**Residue choices at the interface between an antibody Fv and ribosomal protein S3**

Target, 30S ribosomal protein S3 from Bifidobacterium (possibly one domain of it): MSVEYWTAAQVSEYLGGRPSPAALAVMRTRGKGPRFVKLGAKIPGCRNDTRPVRYPVKEVVRWAMENGLQSQTIAA

Starting antibody Fv, each chain numbered sequentially from its first residue: VH: EVQLVESGGGLVQPGGSLRLSCAASEFDVSYYPMSWVRQAPGKGLEWVSVIYVNGTTKYADSVKGRFTISRDSSKNTLYLQMNSLRAEDTAVYYCAREFPPGVFDYWGQGTLVTVSS VL: DIQMTQPPSPLFASVGDRVTITCRASQSISDNLAWYQQKPGKAPKLLIYKASTLQSGVPSRFSGSGSETEFTLTISSLQPDDFATYYCQQYRSHPWTFGQGTKVEIK

Every gain, loss or neutral result described here, like the structures themselves, is a computational estimate and not a measurement.

The first variant carried the VH mutation p.Ser30Arg in CDR-H1, made in the starting design, which served as the first parent sequence. It ranked better than that parent. Ser30 had packed against target Gln70, whereas Arg30 made no steady contact with the target, so the contacts do not explain the gain. A longer-range effect of the added positive charge is possible. Arg30 was carried forward into the parent sequence.

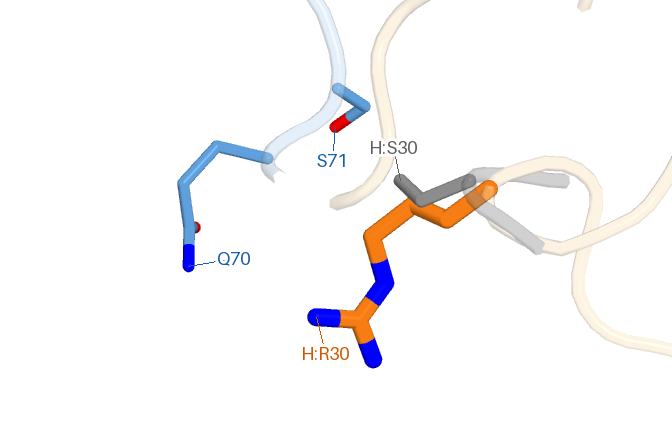
Close-up of VH p.Ser30Arg, with the old side chain in gray, the new one in orange and target residues Gln70 and Ser71 in blue. Here and below, any dashes link polar atoms that lie close in one sampled model; the text goes by what most predictions agree on, which may be fewer bonds.

The next variant, VL p.Gln55Tyr, altered CDR-L2. The calculation neither favored nor disfavored it: predicted affinity was about the same. Neither Gln55 nor Tyr55 made a steady contact with the target, which fits a position where even a large change of side chain, from amide to aromatic ring, has little to act on. The parent sequence kept Gln55.

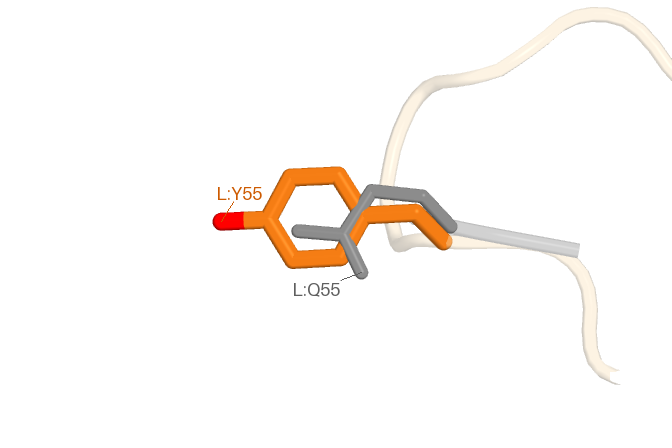
Close-up of VL p.Gln55Tyr, where no target residue lies close enough to be drawn.

Two mutations were then combined, VH p.Glu98Ser in CDR-H3 and VL p.His94Arg in CDR-L3. The pair was predicted to strengthen binding. VL His94 had formed a hydrogen bond to target Glu13; Arg94 formed a salt bridge with the same residue, while VL Trp96 lost its packing there. VH residue 98 made no steady contact before or after. Arginine's positive charge suits the acidic Glu13, a likely source of the gain, but the two mutations were not tested apart. Both entered the parent sequence.

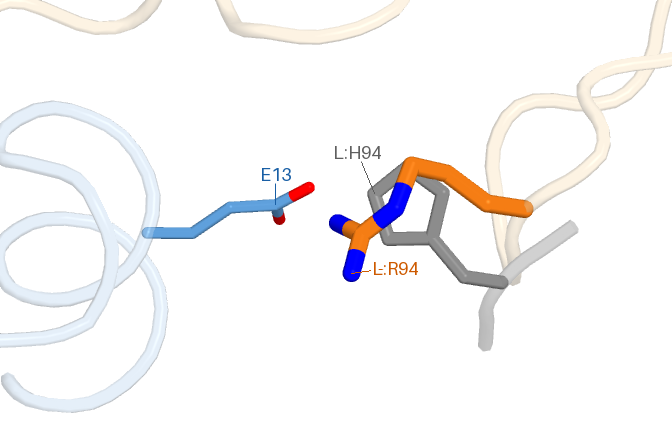
Close-up of VL p.His94Arg beside target Glu13.

Variant VH p.Tyr32Asn/p.Pro101Leu was strongly disfavored by the calculation. In the parent sequence, Tyr32 only grazed target Val61, and Asn32 lost even that. Leu101 kept Pro101's packing on target Glu13 and Tyr14 and added Gln10. Elsewhere, the hydrogen bond from the VH Asn54 side chain to the backbone of target Arg18 disappeared, as did the packing of VH Pro100 on target Trp6. These losses may outweigh the extra contact, though the pair does not show which mutation caused them. The parent sequence was unchanged.

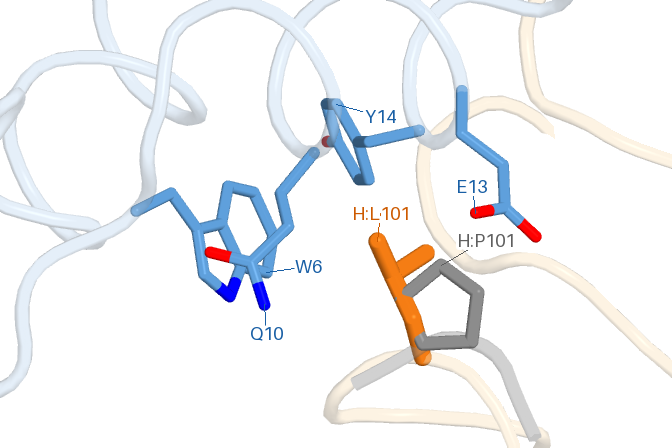
Close-up of VH p.Pro101Leu with target residues Trp6, Gln10, Glu13 and Tyr14.

In CDR-H2, the VH mutation p.Tyr52Phe left predicted affinity about where it was. Tyr52 hydrogen-bonded to target Glu13 and packed on Glu13 and Gly16. Phe52 kept the packing without the hydrogen bond, and the backbone hydrogen bond between VH Val53 and target Tyr14 was also lost. The retained aromatic ring probably matters more here than the hydroxyl group. Tyr52 stayed in the parent sequence.

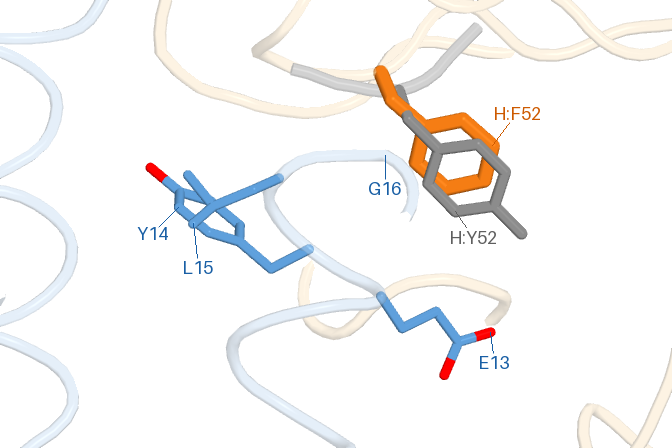
Close-up of VH p.Tyr52Phe with target residues Glu13, Tyr14, Leu15 and Gly16.

The VH mutation p.Phe99Glu, in CDR-H3, ranked far worse. Phe99 packed against target Trp6, Tyr14, Val57 and Val61, a largely hydrophobic group. The position of Glu99 could not be predicted with confidence, so its contacts cannot be described. A negatively charged side chain is a poor chemical match for those neighbors, which plausibly accounts for the result. The parent sequence retained Phe99.

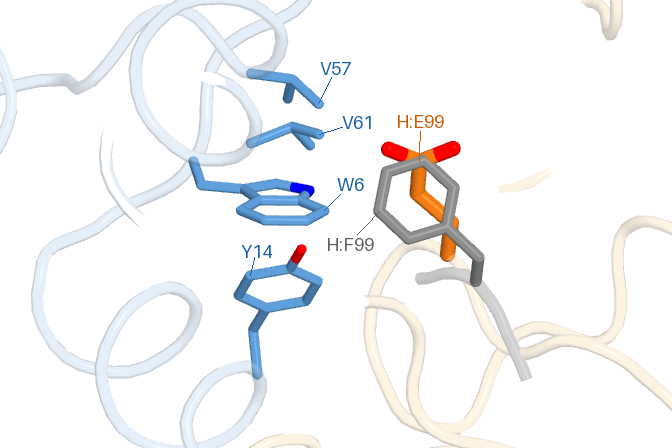
Close-up of VH p.Phe99Glu with target residues Trp6, Tyr14, Val57 and Val61.

Variant VH p.Tyr31Arg/p.Tyr52Lys was predicted to impair binding severely. In the parent sequence, Tyr31 hydrogen-bonded through its backbone to target Tyr14 and packed on Ala64 and Met65, while Tyr52 contacted Glu13 and Gly16. Neither replacement was placed reliably by the model. The loss of two aromatic rings is a reasonable explanation, but their separate contributions are unknown. The parent sequence stood.

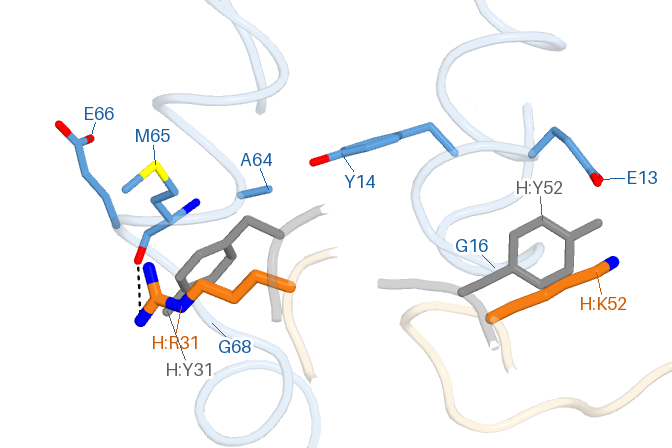
Close-up of VH p.Tyr31Arg/p.Tyr52Lys with nearby target residues including Glu13, Tyr14, Ala64 and Met65.

With the VH mutation p.Thr56Asp in CDR-H2, predicted affinity fell. The Thr56 side chain had hydrogen-bonded to the backbone of target Gly16 and packed against that residue. Asp56 instead formed a salt bridge with target Arg18, and VH Asn54 lost its hydrogen bond to the Arg18 backbone. The new charge pairing apparently did not repay the contacts given up. Thr56 remained in the parent sequence.

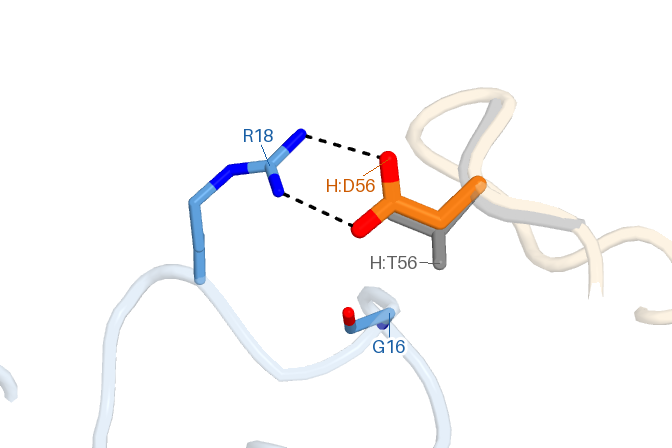
Close-up of VH p.Thr56Asp with target residues Gly16 and Arg18.

Variant VH p.Tyr31Ile/p.Pro33Thr, with both changes in CDR-H1, ranked far worse. Ile31 preserved the backbone hydrogen bond to target Tyr14 and packed on Val61 and Met65, but no longer on Ala64. Pro33 had packed on Tyr14; Thr33 made only slight contact with it. VH Tyr52 also lost its hydrogen bond to and packing on Glu13, and the backbone hydrogen bond between VH Val53 and Tyr14 was gone. Reduced packing probably contributed, but the pair leaves its origin unresolved. The parent sequence did not change.

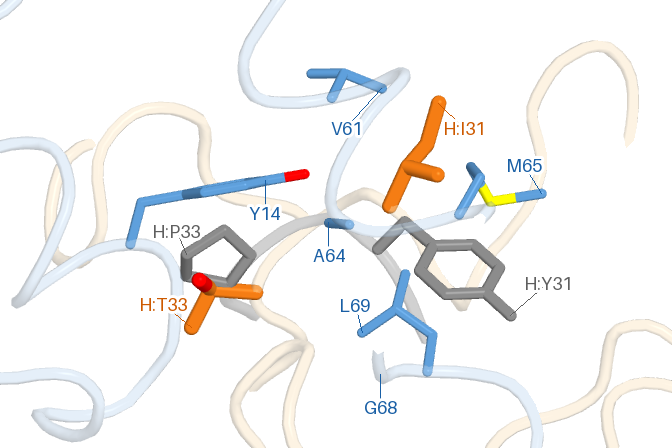
Close-up of VH p.Tyr31Ile/p.Pro33Thr with target residues including Tyr14, Val61, Ala64 and Met65.

The double mutation VH p.Tyr31Leu/p.Gly102Arg was disfavored by the calculation, though not drastically. Leu31 reproduced the listed contacts of Tyr31 with target Tyr14, Ala64 and Met65. Arg102, in CDR-H3, gained packing and a salt bridge with target Glu13, where Gly102 had made no steady contact, and VH Arg30 now packed on Leu69. The contacts therefore do not explain the decline. One possibility is that a second arginine adds little at Glu13, which VL Arg94 already engages in the parent sequence. That parent was kept.

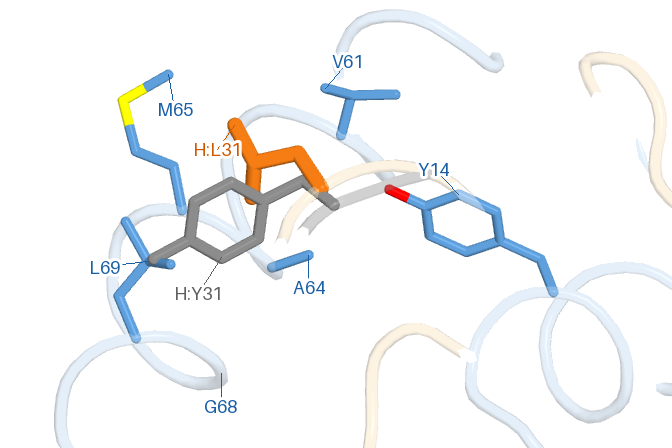
Close-up of VH p.Tyr31Leu with target residues including Tyr14, Val61, Ala64 and Met65.

Two prolines were introduced together in VH p.Tyr32Pro/p.Val53Pro, and predicted affinity fell sharply. The modelled pose shifted. Pro32 touched target Tyr14 lightly, in place of Tyr32's light contact with Val61. Val53 had packed on Tyr14 and Leu15 and shared a backbone hydrogen bond with Tyr14; Pro53 kept only the packing on Tyr14. VH Asn54 lost its backbone hydrogen bond with Leu15 and its packing there, and VH Tyr31 left Ala64, although VH Tyr52 gained packing on Tyr14. Proline's restricted backbone may have disturbed this arrangement, but neither mutation can be singled out. Tyr32 and Val53 stayed.

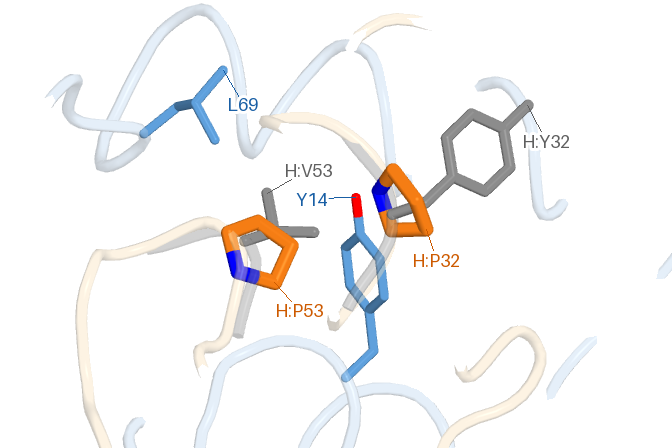
Close-up of VH p.Tyr32Pro/p.Val53Pro, with the old binder laid onto the new pose and target residues Tyr14 and Leu69 drawn.

The single VH mutation p.Phe99Tyr was predicted to weaken binding by a large margin. Tyr99 still packed on target Trp6, Tyr14 and Val61 but not on Val57, and VH Val53 lost its backbone hydrogen bond with Tyr14. That second loss also accompanied the neutral p.Tyr52Phe, so it is unlikely to be the whole explanation. The added hydroxyl group, polar in mostly hydrophobic surroundings, is a plausible cause. Phe99 was retained.

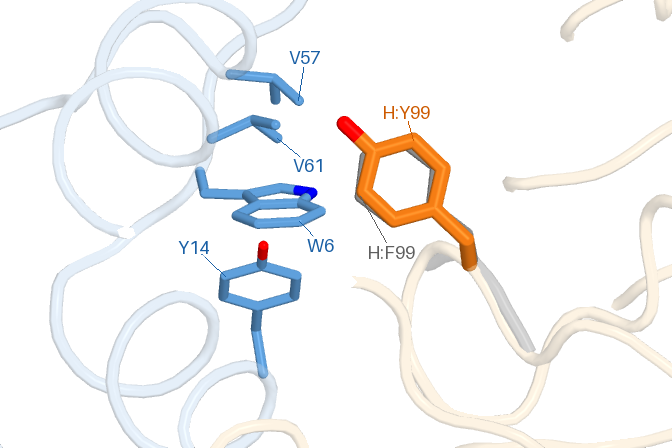
Close-up of VH p.Phe99Tyr with target residues Trp6, Tyr14, Val57 and Val61.

Position 52 was changed again in VH p.Tyr52Asn, which ranked far below the parent sequence. Asn52 packed on target Gly16 but lost both the hydrogen bond to Glu13 and the packing on it. Around it, VH Val53 lost its backbone hydrogen bond with Tyr14 and its packing on Leu15, and VH Asn54 lost its hydrogen bond to the Arg18 backbone. Asparagine is smaller and has no aromatic ring, which probably explains why it fared so differently from phenylalanine. The parent sequence kept Tyr52.

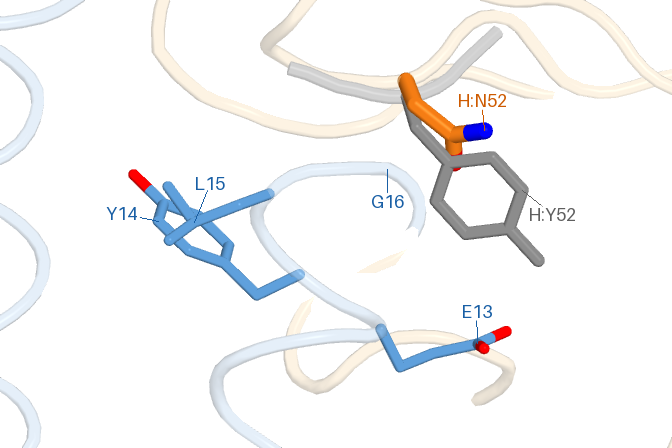
Close-up of VH p.Tyr52Asn with target residues Glu13, Tyr14, Leu15 and Gly16.

The VH mutation p.Arg30Glu reversed the charge at position 30, and the calculation disfavored it. Neither Arg30 nor Glu30 made a steady contact with the target, so the contacts again offer no explanation. The result is at least consistent with a preference for positive charge here. Arg30 remained.

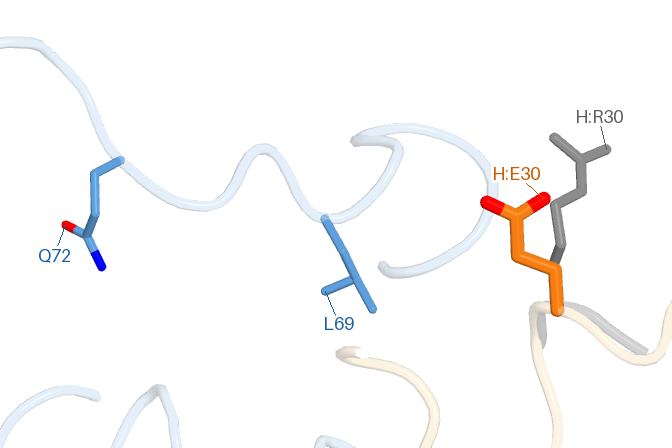
Close-up of VH p.Arg30Glu with target residues Leu69 and Gln72.

Variant VH p.Tyr52Phe/p.Pro100Val was predicted to impair binding greatly. Phe52 again kept its packing on target Glu13 and Gly16 without the hydrogen bond to Glu13, and the backbone hydrogen bond between VH Val53 and Tyr14 was again absent. Val100 packed on target Trp6, just as Pro100 had. Since p.Tyr52Phe alone was neutral, suspicion falls on Val100 or on the combination; the loss of proline's rigidity in CDR-H3 is one possible reason, which the contacts do not test. The parent sequence was unaltered.

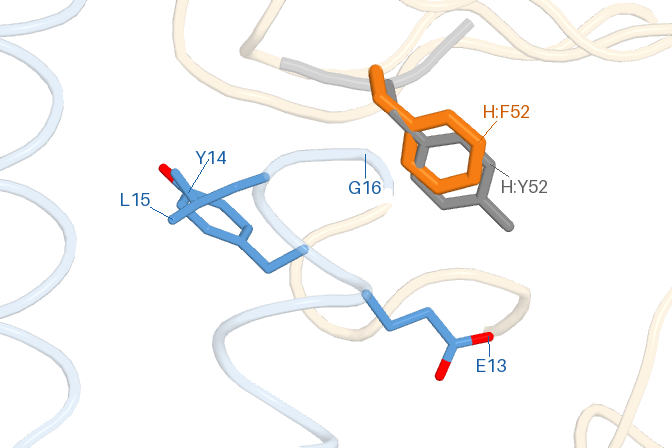
Close-up of VH p.Tyr52Phe, from the variant p.Tyr52Phe/p.Pro100Val, with target residues Glu13, Tyr14, Leu15 and Gly16.

Variant VH p.Tyr32Phe/p.Thr56Leu also ranked far worse. Phe32 made the same slight contact with target Val61 as Tyr32. Leu56 lost Thr56's hydrogen bond to the Gly16 backbone and hardly met that residue. The VH Asn54 side chain gained a hydrogen bond to the Gly16 backbone but lost the one to Arg18, and the backbone hydrogen bond between VH Val53 and Tyr14 disappeared. Leucine's side chain cannot form hydrogen bonds, a likely handicap at position 56, though Phe32 was not tested alone. Neither mutation was kept.

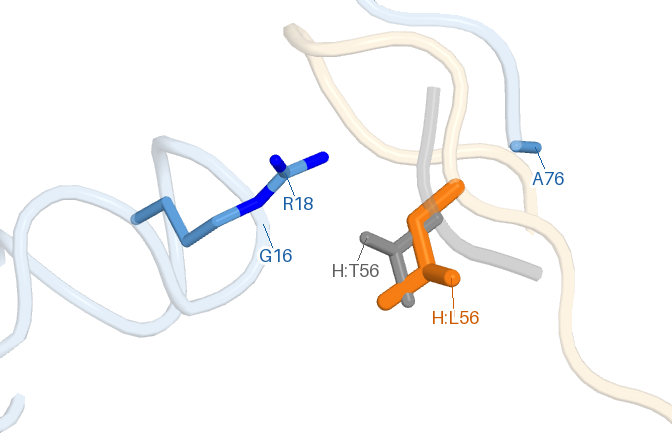
Close-up of VH p.Thr56Leu with target residues Gly16, Arg18 and Ala76.

In VH p.Thr56Ile/p.Pro101Lys, predicted affinity declined, and the binder was modelled in a different pose. Ile56 made no steady contact with the target. The Lys101 side chain hydrogen-bonded to the backbones of target Ser71 and Ala75 and packed on Thr73, whereas Pro101 had packed on Glu13 and Tyr14. The new contacts evidently did not compensate for the old ones, but the changed pose prevents a residue-by-residue explanation. The parent sequence kept Thr56 and Pro101.

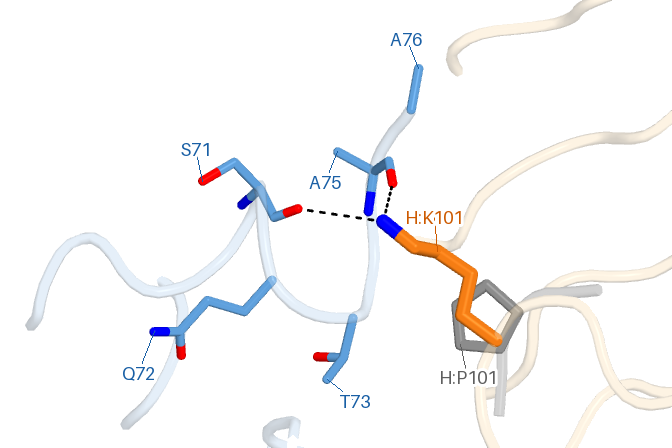
Close-up of VH p.Pro101Lys, with the old binder laid onto the new pose and target residues including Ser71, Thr73 and Ala75 drawn.

Variant VH p.Tyr31Thr/p.Tyr32Gln was strongly disfavored by the calculation. Thr31 retained the backbone hydrogen bond to target Tyr14 but packed only on Met65, losing Ala64. Gln32 brushed Tyr14 where Tyr32 had brushed Val61, and VH Val53 lost its backbone hydrogen bond with Tyr14. Replacing two aromatic side chains with smaller or more flexible polar ones probably weakened the packing, but the effects were not separated. The parent sequence was left as it stood.

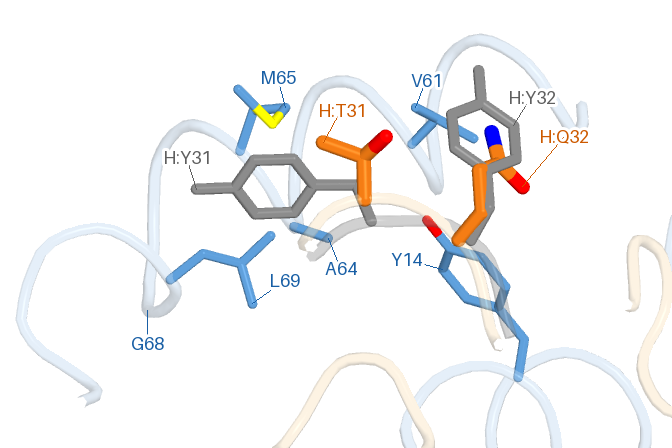
Close-up of VH p.Tyr31Thr/p.Tyr32Gln with target residues including Tyr14, Val61, Ala64 and Met65.

The best-ranked design was therefore the parent sequence carrying VH p.Ser30Arg/p.Glu98Ser and VL p.His94Arg. It ranked far better than the starting design, with moderate confidence in its modelled interface.

Best-ranked antibody Fv: VH: EVQLVESGGGLVQPGGSLRLSCAASEFDVRYYPMSWVRQAPGKGLEWVSVIYVNGTTKYADSVKGRFTISRDSSKNTLYLQMNSLRAEDTAVYYCARSFPPGVFDYWGQGTLVTVSS VL: DIQMTQPPSPLFASVGDRVTITCRASQSISDNLAWYQQKPGKAPKLLIYKASTLQSGVPSRFSGSGSETEFTLTISSLQPDDFATYYCQQYRSRPWTFGQGTKVEIK

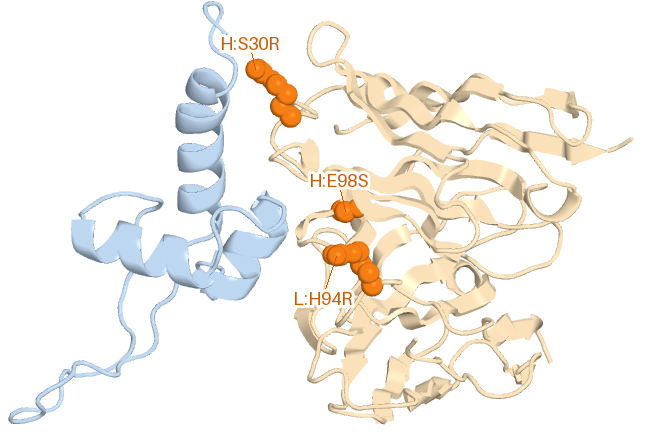
The whole complex, with the target in pale blue, the binder in pale orange and the side chains that differ from the starting design as orange spheres.

For this target, the predictions favor a hydrophobic, aromatic center framed by polar contacts. The clearest requirement is phenylalanine at VH 99, against target Trp6, Tyr14, Val57 and Val61: both glutamate and the closely related tyrosine ranked far worse. VH 52 needs an aromatic ring beside Glu13 and Gly16; tyrosine and phenylalanine ranked alike, while asparagine ranked far worse. At VH 56, threonine's small, hydrogen-bonding side chain suits the Gly16 backbone. Aspartate alone was worse, and leucine and isoleucine appeared only in disfavored pairs.

Charge matters at the edges. Arginine at VH 30 was favored over both serine and glutamate, for reasons the contacts do not reveal. Arginine at VL 94 suits acidic Glu13, though its benefit was never separated from that of VH Ser98. More positive charge near Glu13 is not a dependable route to improvement, as the pair containing VH Arg102 suggests.

Other lessons are more tentative. Tyrosine at VH 31, proline at VH 33, 100 and 101, and valine at VH 53 are best kept, because every variant that replaced them was disfavored, but always alongside another mutation. The same holds for VH Tyr32, whose own contact is slight. VH Asn54, never mutated, bonds to the backbones of Leu15 and Arg18 and is a sensible residue to preserve. VL 55, which makes no steady contact, appears tolerant. The predictions advise against placing charge among the hydrophobic residues around VH Phe99, and against trading established packing for a single new salt bridge.